Client: My target is a methyltransferase type 11 domain-containing protein from Actinomycetes, possibly a single domain of it: MGFNHNDHYHPLLLDQLPPGPGVALDVGCGSGRFARRLAATGMHVEAIDRSGPMIDLARAAGSPGPGTISYRQADVVAEKLPDEAYDFISCLAMLHHVPFDTVTRLRDALVPGGVLAVLGLGRPSTVADYARALVASPVNALARVVVYAGERLNGGADPLPTAPIVETFPPMSRIRRDAAALLPGSKVRNLLFYRYLLVYRRPEDDHPM

My starting design is a 76-residue minibinder: MSIAQIQLIQLKQLVQILKLFSDDDDSDAMKKIKKAYLKQAKKLLKKVKNAGVSEEEEEEKIEIEDQSESIIRILE

Predicted starting complex, target first:
Amino acid sequence: MGFNHNDHYHPLLLDQLPPGPGVALDVGCGSGRFARRLAATGMHVEAIDRSGPMIDLARAAGSPGPGTISYRQADVVAEKLPDEAYDFISCLAMLHHVPFDTVTRLRDALVPGGVLAVLGLGRPSTVADYARALVASPVNALARVVVYAGERLNGGADPLPTAPIVETFPPMSRIRRDAAALLPGSKVRNLLFYRYLLVYRRPEDDHPM
Amino acid sequence: MSIAQIQLIQLKQLVQILKLFSDDDDSDAMKKIKKAYLKQAKKLLKKVKNAGVSEEEEEEKIEIEDQSESIIRILE
């Protein structure tokens, strides 16, 4: 078992869960690391990834209780999702590979009061982004060394992307603009390692009585 | 784990960001930020050049030094 950079943000994503057991969708689940954490909290998880080999690895790793996981090879861009079906939808490190407006399909699949949580990749694009990144640069470098050392002590990690090409990440200004338009009321928060956390809660149904 | 490893990683990260600066939209505020990045990159490049690294890291160090010098020259 090894670390990767996304695993460090799993607790932050879990903090977004609604109370009690429910149904979750994990989009871009990879080898199932986050889906298993969701299931461990009692969620009933549907986990999808377009990569057949990753789904094979995920199924082989098993499913912890008390919740459940159903793994399926699927492309979220082509997938027809049921309306108002999920209490929680997670999307880790995959949204930059698809059009951002894919989030509207995820939004529509949430129950009223349900939560969409995205751990995405984005590059600095405004003066504030660049200033923040410059100030954080030595901390970010130290954090990477600590993460790398932890991965080696835990028996190594799977290969990281051999060349993270930051210029291919969407600009943060575009992410903020599109989130504001497509997911009104959502919050976008910058994280280390060119990541952001986007959290959207679908409004509750209004019950005048 | 050494200070040289931290400085090498930091320089690599700054080079990645330096590549993002465009010829477009050079507002006064953006020019100041670019200048700050260039100053920090030059400082780190000097430290990295003077640092000893492991045999495993030597190839990476040379590559980053070359990339740093190239991007600094282009942006100055």

Where does it sit?

Consultant: On a largely helical surface. Binder helix 1 runs along target Ser137, Asn140 and Ala141 and reaches Tyr194. Binder helix 2 covers a hydrophobic patch formed by target Val127, Tyr130, Ala131 and Leu134. All structures and binding effects here are computed and still await experimental testing.

Client: Call the best design so far the baseline. What does binder Gln13 to Glu do?

Consultant: Predicted affinity rises, and Glu13 enters the baseline. Gln13 rests against target Asn140, whereas Glu13 contacts target Tyr194 and hydrogen-bonds to it. A carboxylate is a good acceptor for a tyrosine hydroxyl, which may explain the gain. Binder Ile6 also reaches target Leu142, Ile17 reaches target Pro124, and Gln16 bonds to the backbone of target Val166.

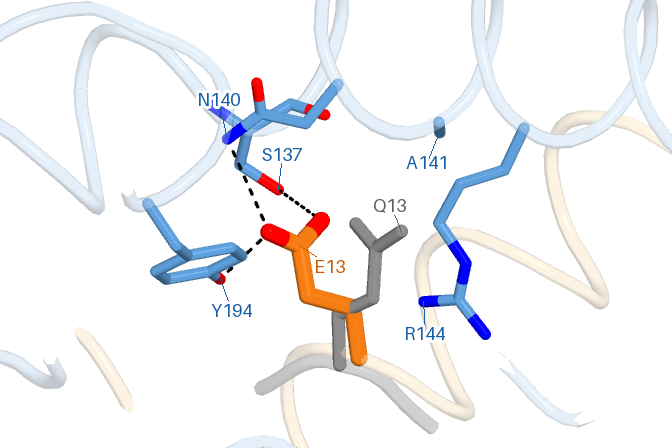
Binder Gln13 to Glu near target Asn140 and Tyr194, with the old side chain gray, the new one orange and target residues blue. Only one of the repeated predictions is pictured each time, with dashes for its possible hydrogen bonds; the text counts only contacts that most of the models share.

Client: What about Gln10 to Asn, Met30 to Lys and Ile33 to Met together?

Consultant: The calculation strongly disfavors them and finds no reliable pose. In the baseline, Gln10 hydrogen-bonds to target Ser137, while Met30 and Ile33 cover the patch around target Tyr130. A shorter amide might miss its partner, and a charge might suit that patch poorly, but the three effects cannot be separated.

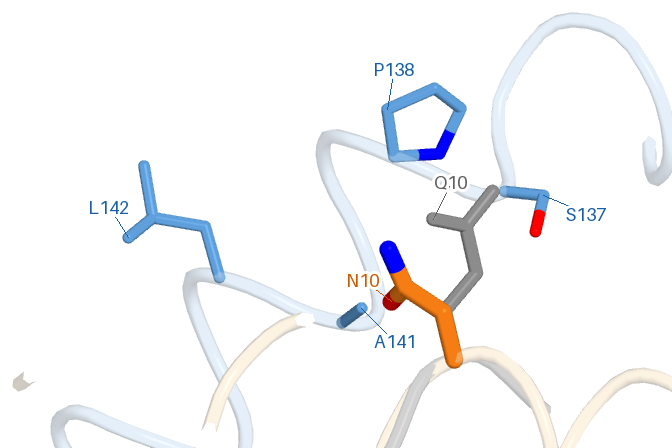
Gln10 to Asn, overlaid on the earlier pose, near target Ser137 and Ala141.

Client: And Tyr37 to Ile?

Consultant: Predicted affinity falls sharply, and the binder's placement becomes uncertain. Tyr37 lies against target Tyr130 and Leu134 and hydrogen-bonds to their backbone. Isoleucine is hydrophobic but has neither the ring nor the hydroxyl, so either loss could matter.

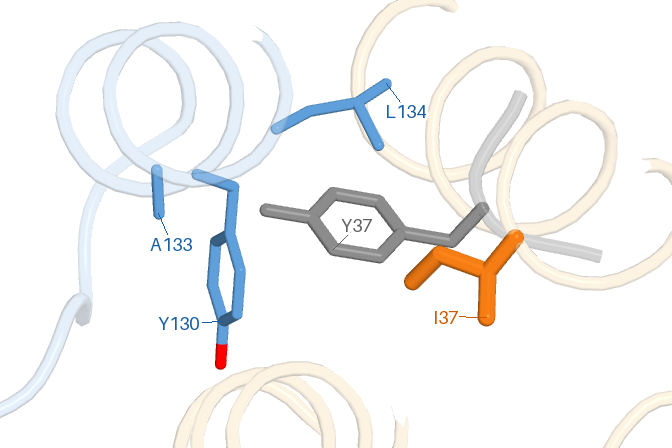
Tyr37 to Ile, overlaid on the earlier pose, near target Tyr130 and Leu134.

Client: How does Gln5 to Leu fare?

Consultant: It is favored by the calculation and joins the baseline. Gln5 only grazes target Val145, while Leu5 settles against both Val145 and Tyr148. A nonpolar side chain probably matches these neighbors better, extending the hydrophobic interface.

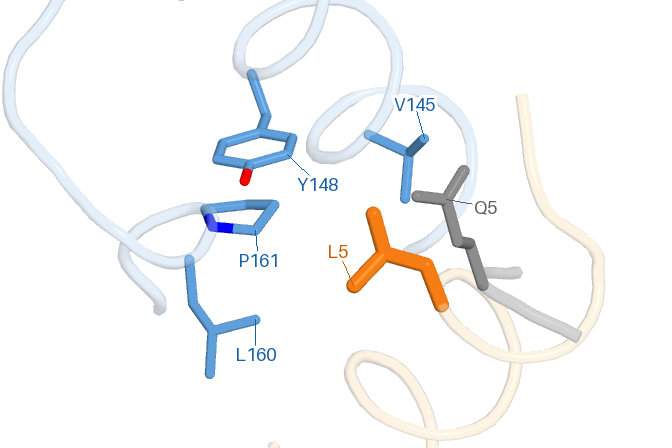
Gln5 to Leu beside target Val145 and Tyr148.

Client: What happens with Tyr37 to Phe?

Consultant: There is a large fall in predicted affinity, with no dependable pose. Phenylalanine keeps the ring and lacks only the hydroxyl. That points to the hydrogen bonds with the backbone of target Tyr130 and Leu134 as something a ring alone cannot replace.

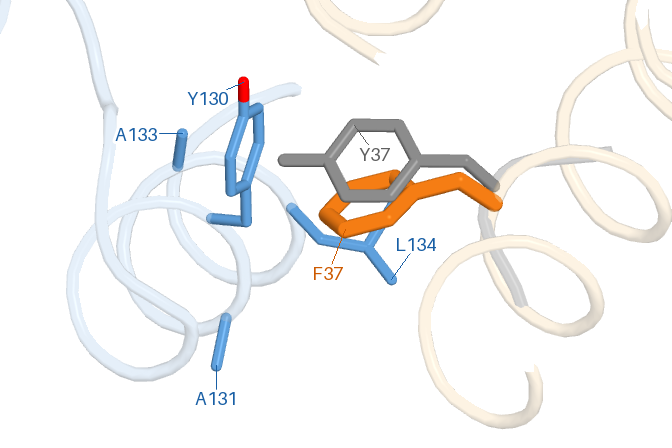
Tyr37 to Phe, overlaid on the earlier pose, beside target Tyr130 and Leu134.

Client: Suppose we combine Leu5 to Arg, Leu14 to Met and Ala29 to Phe?

Consultant: That variant is heavily disfavored by the calculation, which cannot place it confidently. Arginine brings charge where Leu5 meets target Val145 and Tyr148, and phenylalanine adds bulk where Ala29 meets target Val127. Leu14 only skims target Leu134 and Ser137 in the baseline. Any of the edits could contribute.

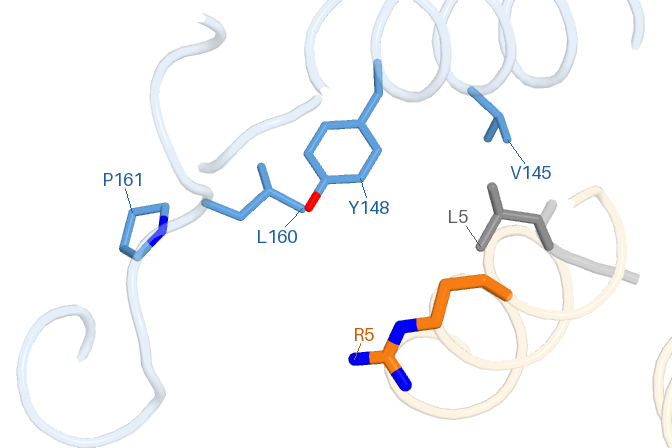
Leu5 to Arg near target Val145 and Tyr148.

Client: What does Phe21 to Ile do?

Consultant: Predicted affinity is about unchanged, so Phe21 stays. Either side chain touches target Tyr130 from this binder loop, suggesting that a ring is optional. Binder Leu14 gains contact with target Leu134, and Asp24 hydrogen-bonds to target Tyr130. In exchange, Gln16 loses its bond to target Val166, and Leu20 leaves target Pro124 and Tyr130.

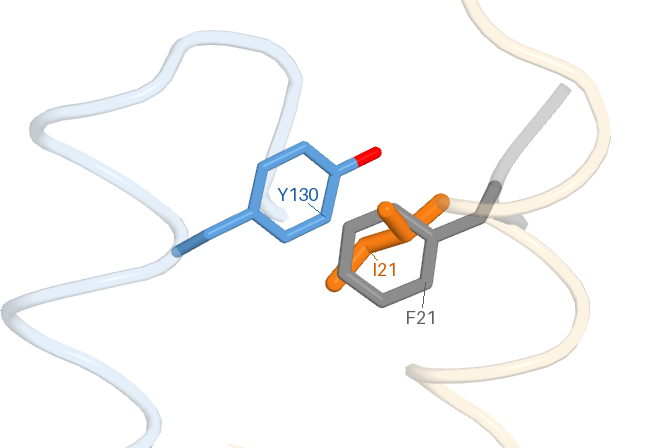
Phe21 to Ile beside target Tyr130.

Client: And Ile17 to Leu, Phe21 to Ile and Gln40 to Lys together?

Consultant: Predicted affinity rises, and all three enter the baseline. Leu17 keeps contact with target Tyr194 but trades Tyr130 for Pro124. Ile21 and Lys40 preserve contacts with target Tyr130 and Leu134, respectively. Binder Leu14 now meets target Leu134 and Ser137, while the Gln16 and Leu20 losses recur. Since Ile21 alone makes little difference, the gain presumably involves the other edits or the combination.

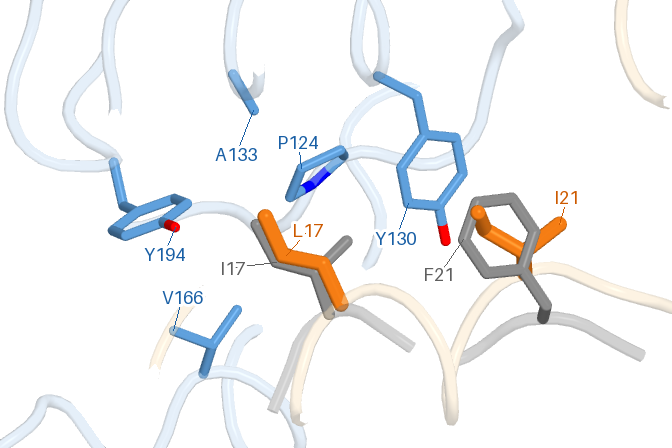
Ile17 to Leu and Phe21 to Ile near target Pro124, Tyr130 and Tyr194.

Client: How about Glu60 to Ala?

Consultant: The calculation has no clear preference, and the baseline keeps Glu60. Both residues touch target Leu160 from binder helix 3, so the carboxylate appears to add little there.

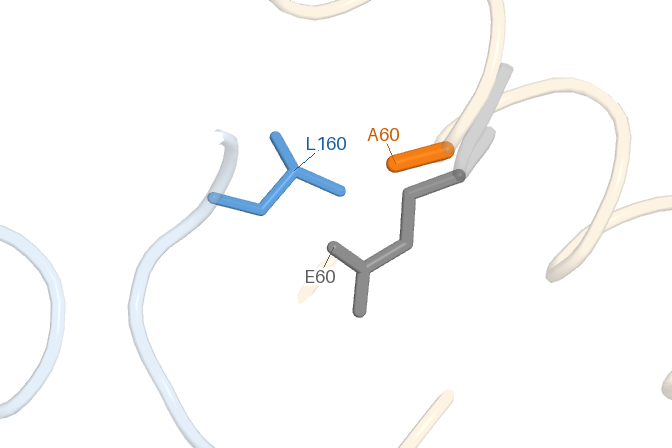
Glu60 to Ala beside target Leu160.

Client: What comes of Gln10 to Phe?

Consultant: Predicted affinity falls steeply, and no trustworthy pose emerges. Gln10 sits against target Ser137 and Pro138 and hydrogen-bonds to the serine. Phenylalanine's side chain cannot make that bond, a likely cost, and its shape may also fit less well.

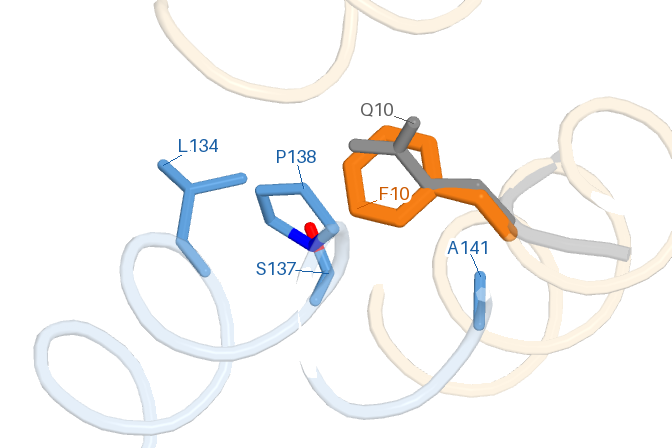
Gln10 to Phe, overlaid on the earlier pose, near target Ser137 and Pro138.

Client: And Tyr37 to Asp?

Consultant: It is strongly disfavored by the calculation, which leaves the pose unresolved. Aspartate is polar, but it is short and normally cannot donate a hydrogen bond. It probably reproduces neither tyrosine's reach to the target backbone nor its cover over target Tyr130 and Leu134.

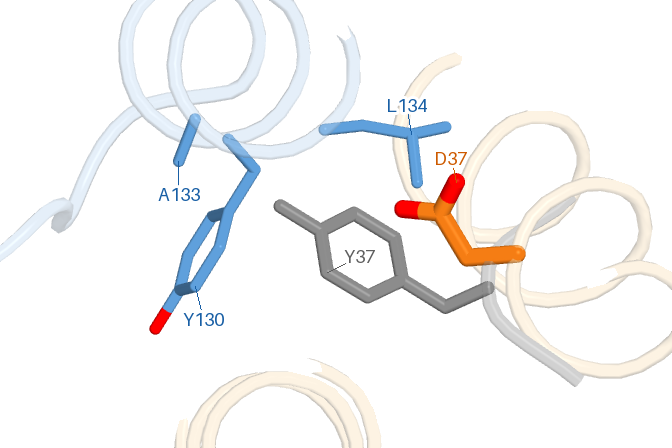
Tyr37 to Asp, overlaid on the earlier pose, near target Tyr130 and Leu134.

Client: What is the effect of Glu13 to Asn?

Consultant: Predicted affinity falls, so Glu13 remains. In this baseline it hydrogen-bonds to both target Asn140 and Tyr194, whereas Asn13 merely brushes target Ala141, Arg144 and Tyr194. Binder Ile6 also loses target Ala141. With glutamine also trailing glutamate, both charge and reach may count.

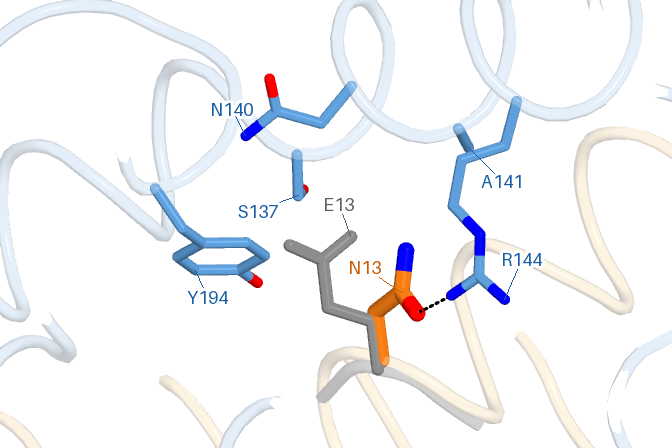
Glu13 to Asn near target Asn140, Arg144 and Tyr194.

Client: What about Glu13 to Gln, Leu20 to Asn and Tyr37 to Ile?

Consultant: Together they cause a large fall in predicted affinity. Gln13 touches target Asn140 and Ala141 without glutamate's hydrogen bonds. Ile37 still meets target Tyr130 and Leu134 but makes no backbone bonds. Asn20 gives up target Glu167 and hydrogen-bonds to target Pro124 and Tyr130. Gln13 and Ile37 each fare worse in single-edit comparisons, so they plausibly drive the loss; Asn20's own effect is unknown.

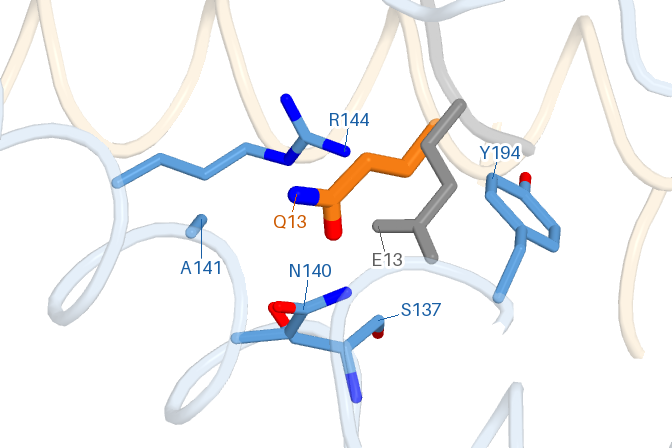
Glu13 to Gln near target Asn140, Ala141 and Tyr194.

Client: How does Ala29 to Lys compare?

Consultant: Predicted affinity holds roughly steady, and Ala29 is kept. Both residues contact target Val127. The position seems to have room for a long, flexible side chain, perhaps because the charged tip can stay in water.

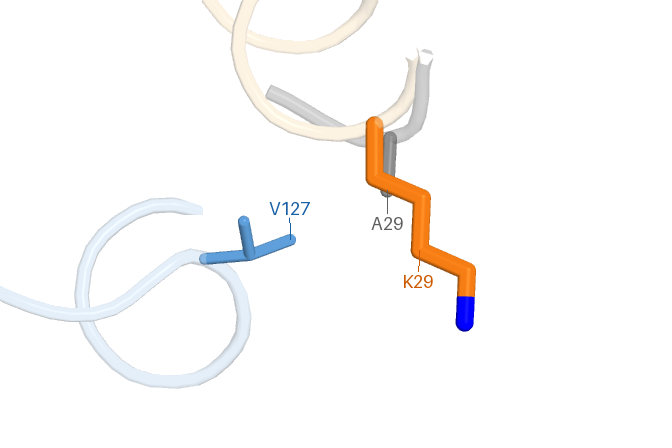
Ala29 to Lys beside target Val127.

Client: And Glu60 to Asp?

Consultant: It is neither favored nor disfavored by the calculation, so the baseline stands. Asp60 keeps the contact with target Leu160 and adds a hydrogen bond to its backbone. An extra bond need not help, since polar groups give up bonds with water to form it.

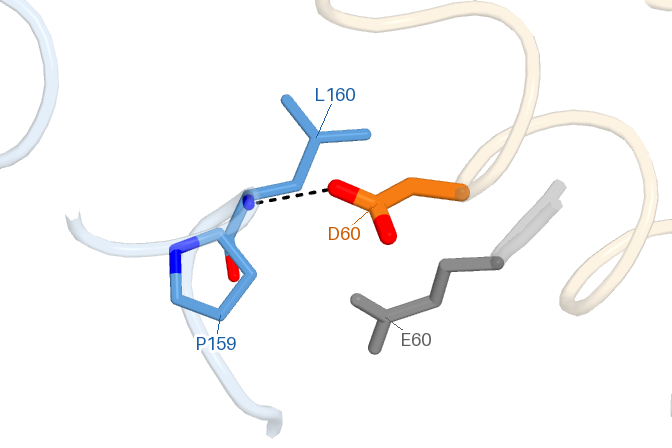
Glu60 to Asp near target Pro159 and Leu160.

Client: What happens with Met30 to Ser?

Consultant: Predicted affinity falls a long way, and the binder has no convincing placement. Met30 spans target Thr126, Val127 and Tyr130. Small, polar serine probably leaves that largely nonpolar surface uncovered.

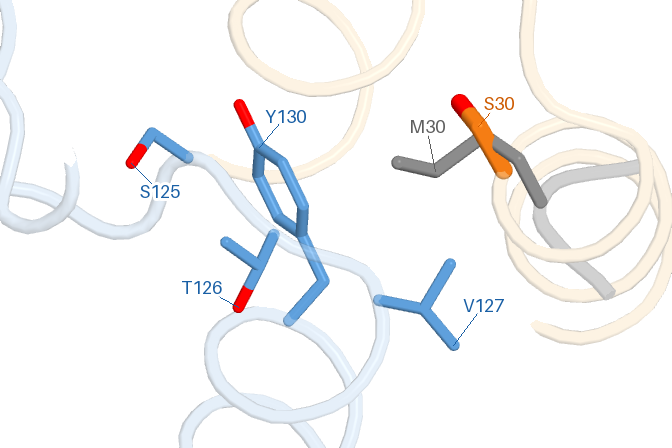
Met30 to Ser, overlaid on the earlier pose, near target Thr126, Val127 and Tyr130.

Client: Suppose we combine Leu5 to Ala, Glu13 to Phe and Leu20 to Phe?

Consultant: The calculation disfavors this by a wide margin and offers no reliable pose. Alanine has less reach toward target Val145 and Tyr148. Phe13 cannot supply the bonds to target Asn140 and Tyr194, and Phe20 puts a ring where leucine meets target Glu167. Each is a possible cost, but none is isolated.

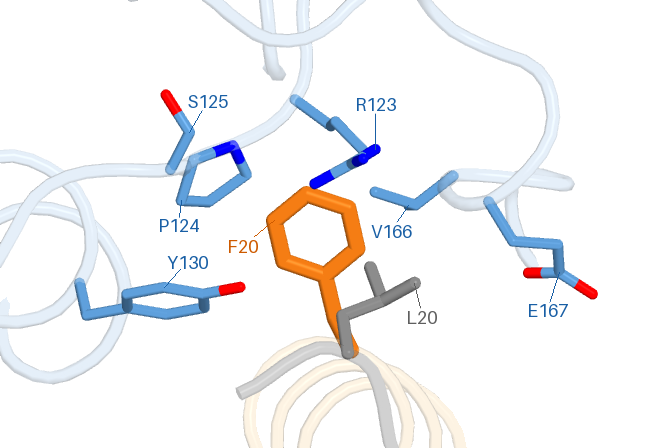
Leu20 to Phe, overlaid on the earlier pose, near target Pro124, Tyr130 and Glu167.

Client: What about Gln10 to Tyr, Leu17 to Ala and Glu60 to Gln?

Consultant: Predicted affinity falls greatly. Tyr10 fits against target Ser137 and Pro138 but lacks the bond to the serine. Ala17 loses target Pro124 and Tyr194 and hardly reaches Tyr130. Binder Glu13 swaps its hydrogen bonds for a salt bridge with target Arg144, while Gln60 adds contact with target Pro159 and a bond to the Leu160 backbone. The losses along helix 1 seem to outweigh the new contacts, though no single edit can be blamed.

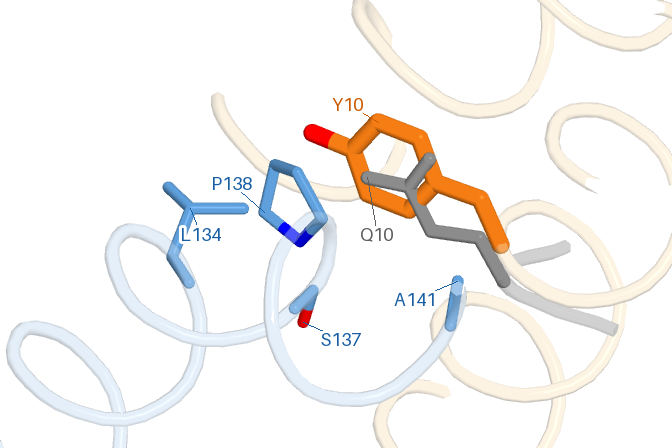
Gln10 to Tyr near target Ser137 and Pro138.

Client: Which design comes out best overall?

Consultant: The one carrying Gln5 to Leu, Gln13 to Glu, Ile17 to Leu, Phe21 to Ile and Gln40 to Lys. Its predicted affinity is far above the start's, and its interface is modelled with confidence.

Its sequence is: MSIALIQLIQLKELVQLLKLISDDDDSDAMKKIKKAYLKKAKKLLKKVKNAGVSEEEEEEKIEIEDQSESIIRILE

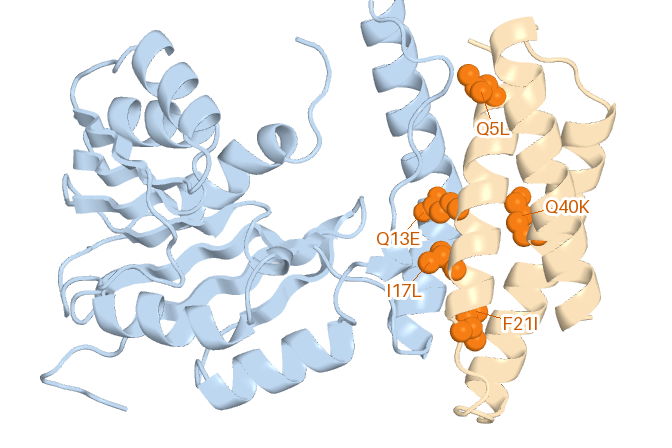
The final complex, with the target pale blue, the binder pale orange and side chains that differ from the start as orange spheres.

Client: So what does this target want from a binder?

Consultant: The predictions favor well-placed hydrogen bonds amid hydrophobic contact. On binder helix 1, they favor Glu13 for target Asn140 and Tyr194, Gln10 for target Ser137, and nonpolar Leu5 for target Val145 and Tyr148. On helix 2, they favor Tyr37, with its hydroxyl reaching the backbone of target Tyr130 and Leu134, and the long, nonpolar Met30 over target Val127 and Tyr130. Binder Leu17, Ile21 and Lys40 are favored only as a set.

Binder positions 21, 29 and 60 tolerate the single edits discussed, without a clear predicted gain. The calculation argues against replacing Tyr37, even with phenylalanine, putting an aromatic ring at position 10, exchanging Glu13 for a neutral amide, or making position 30 small and polar.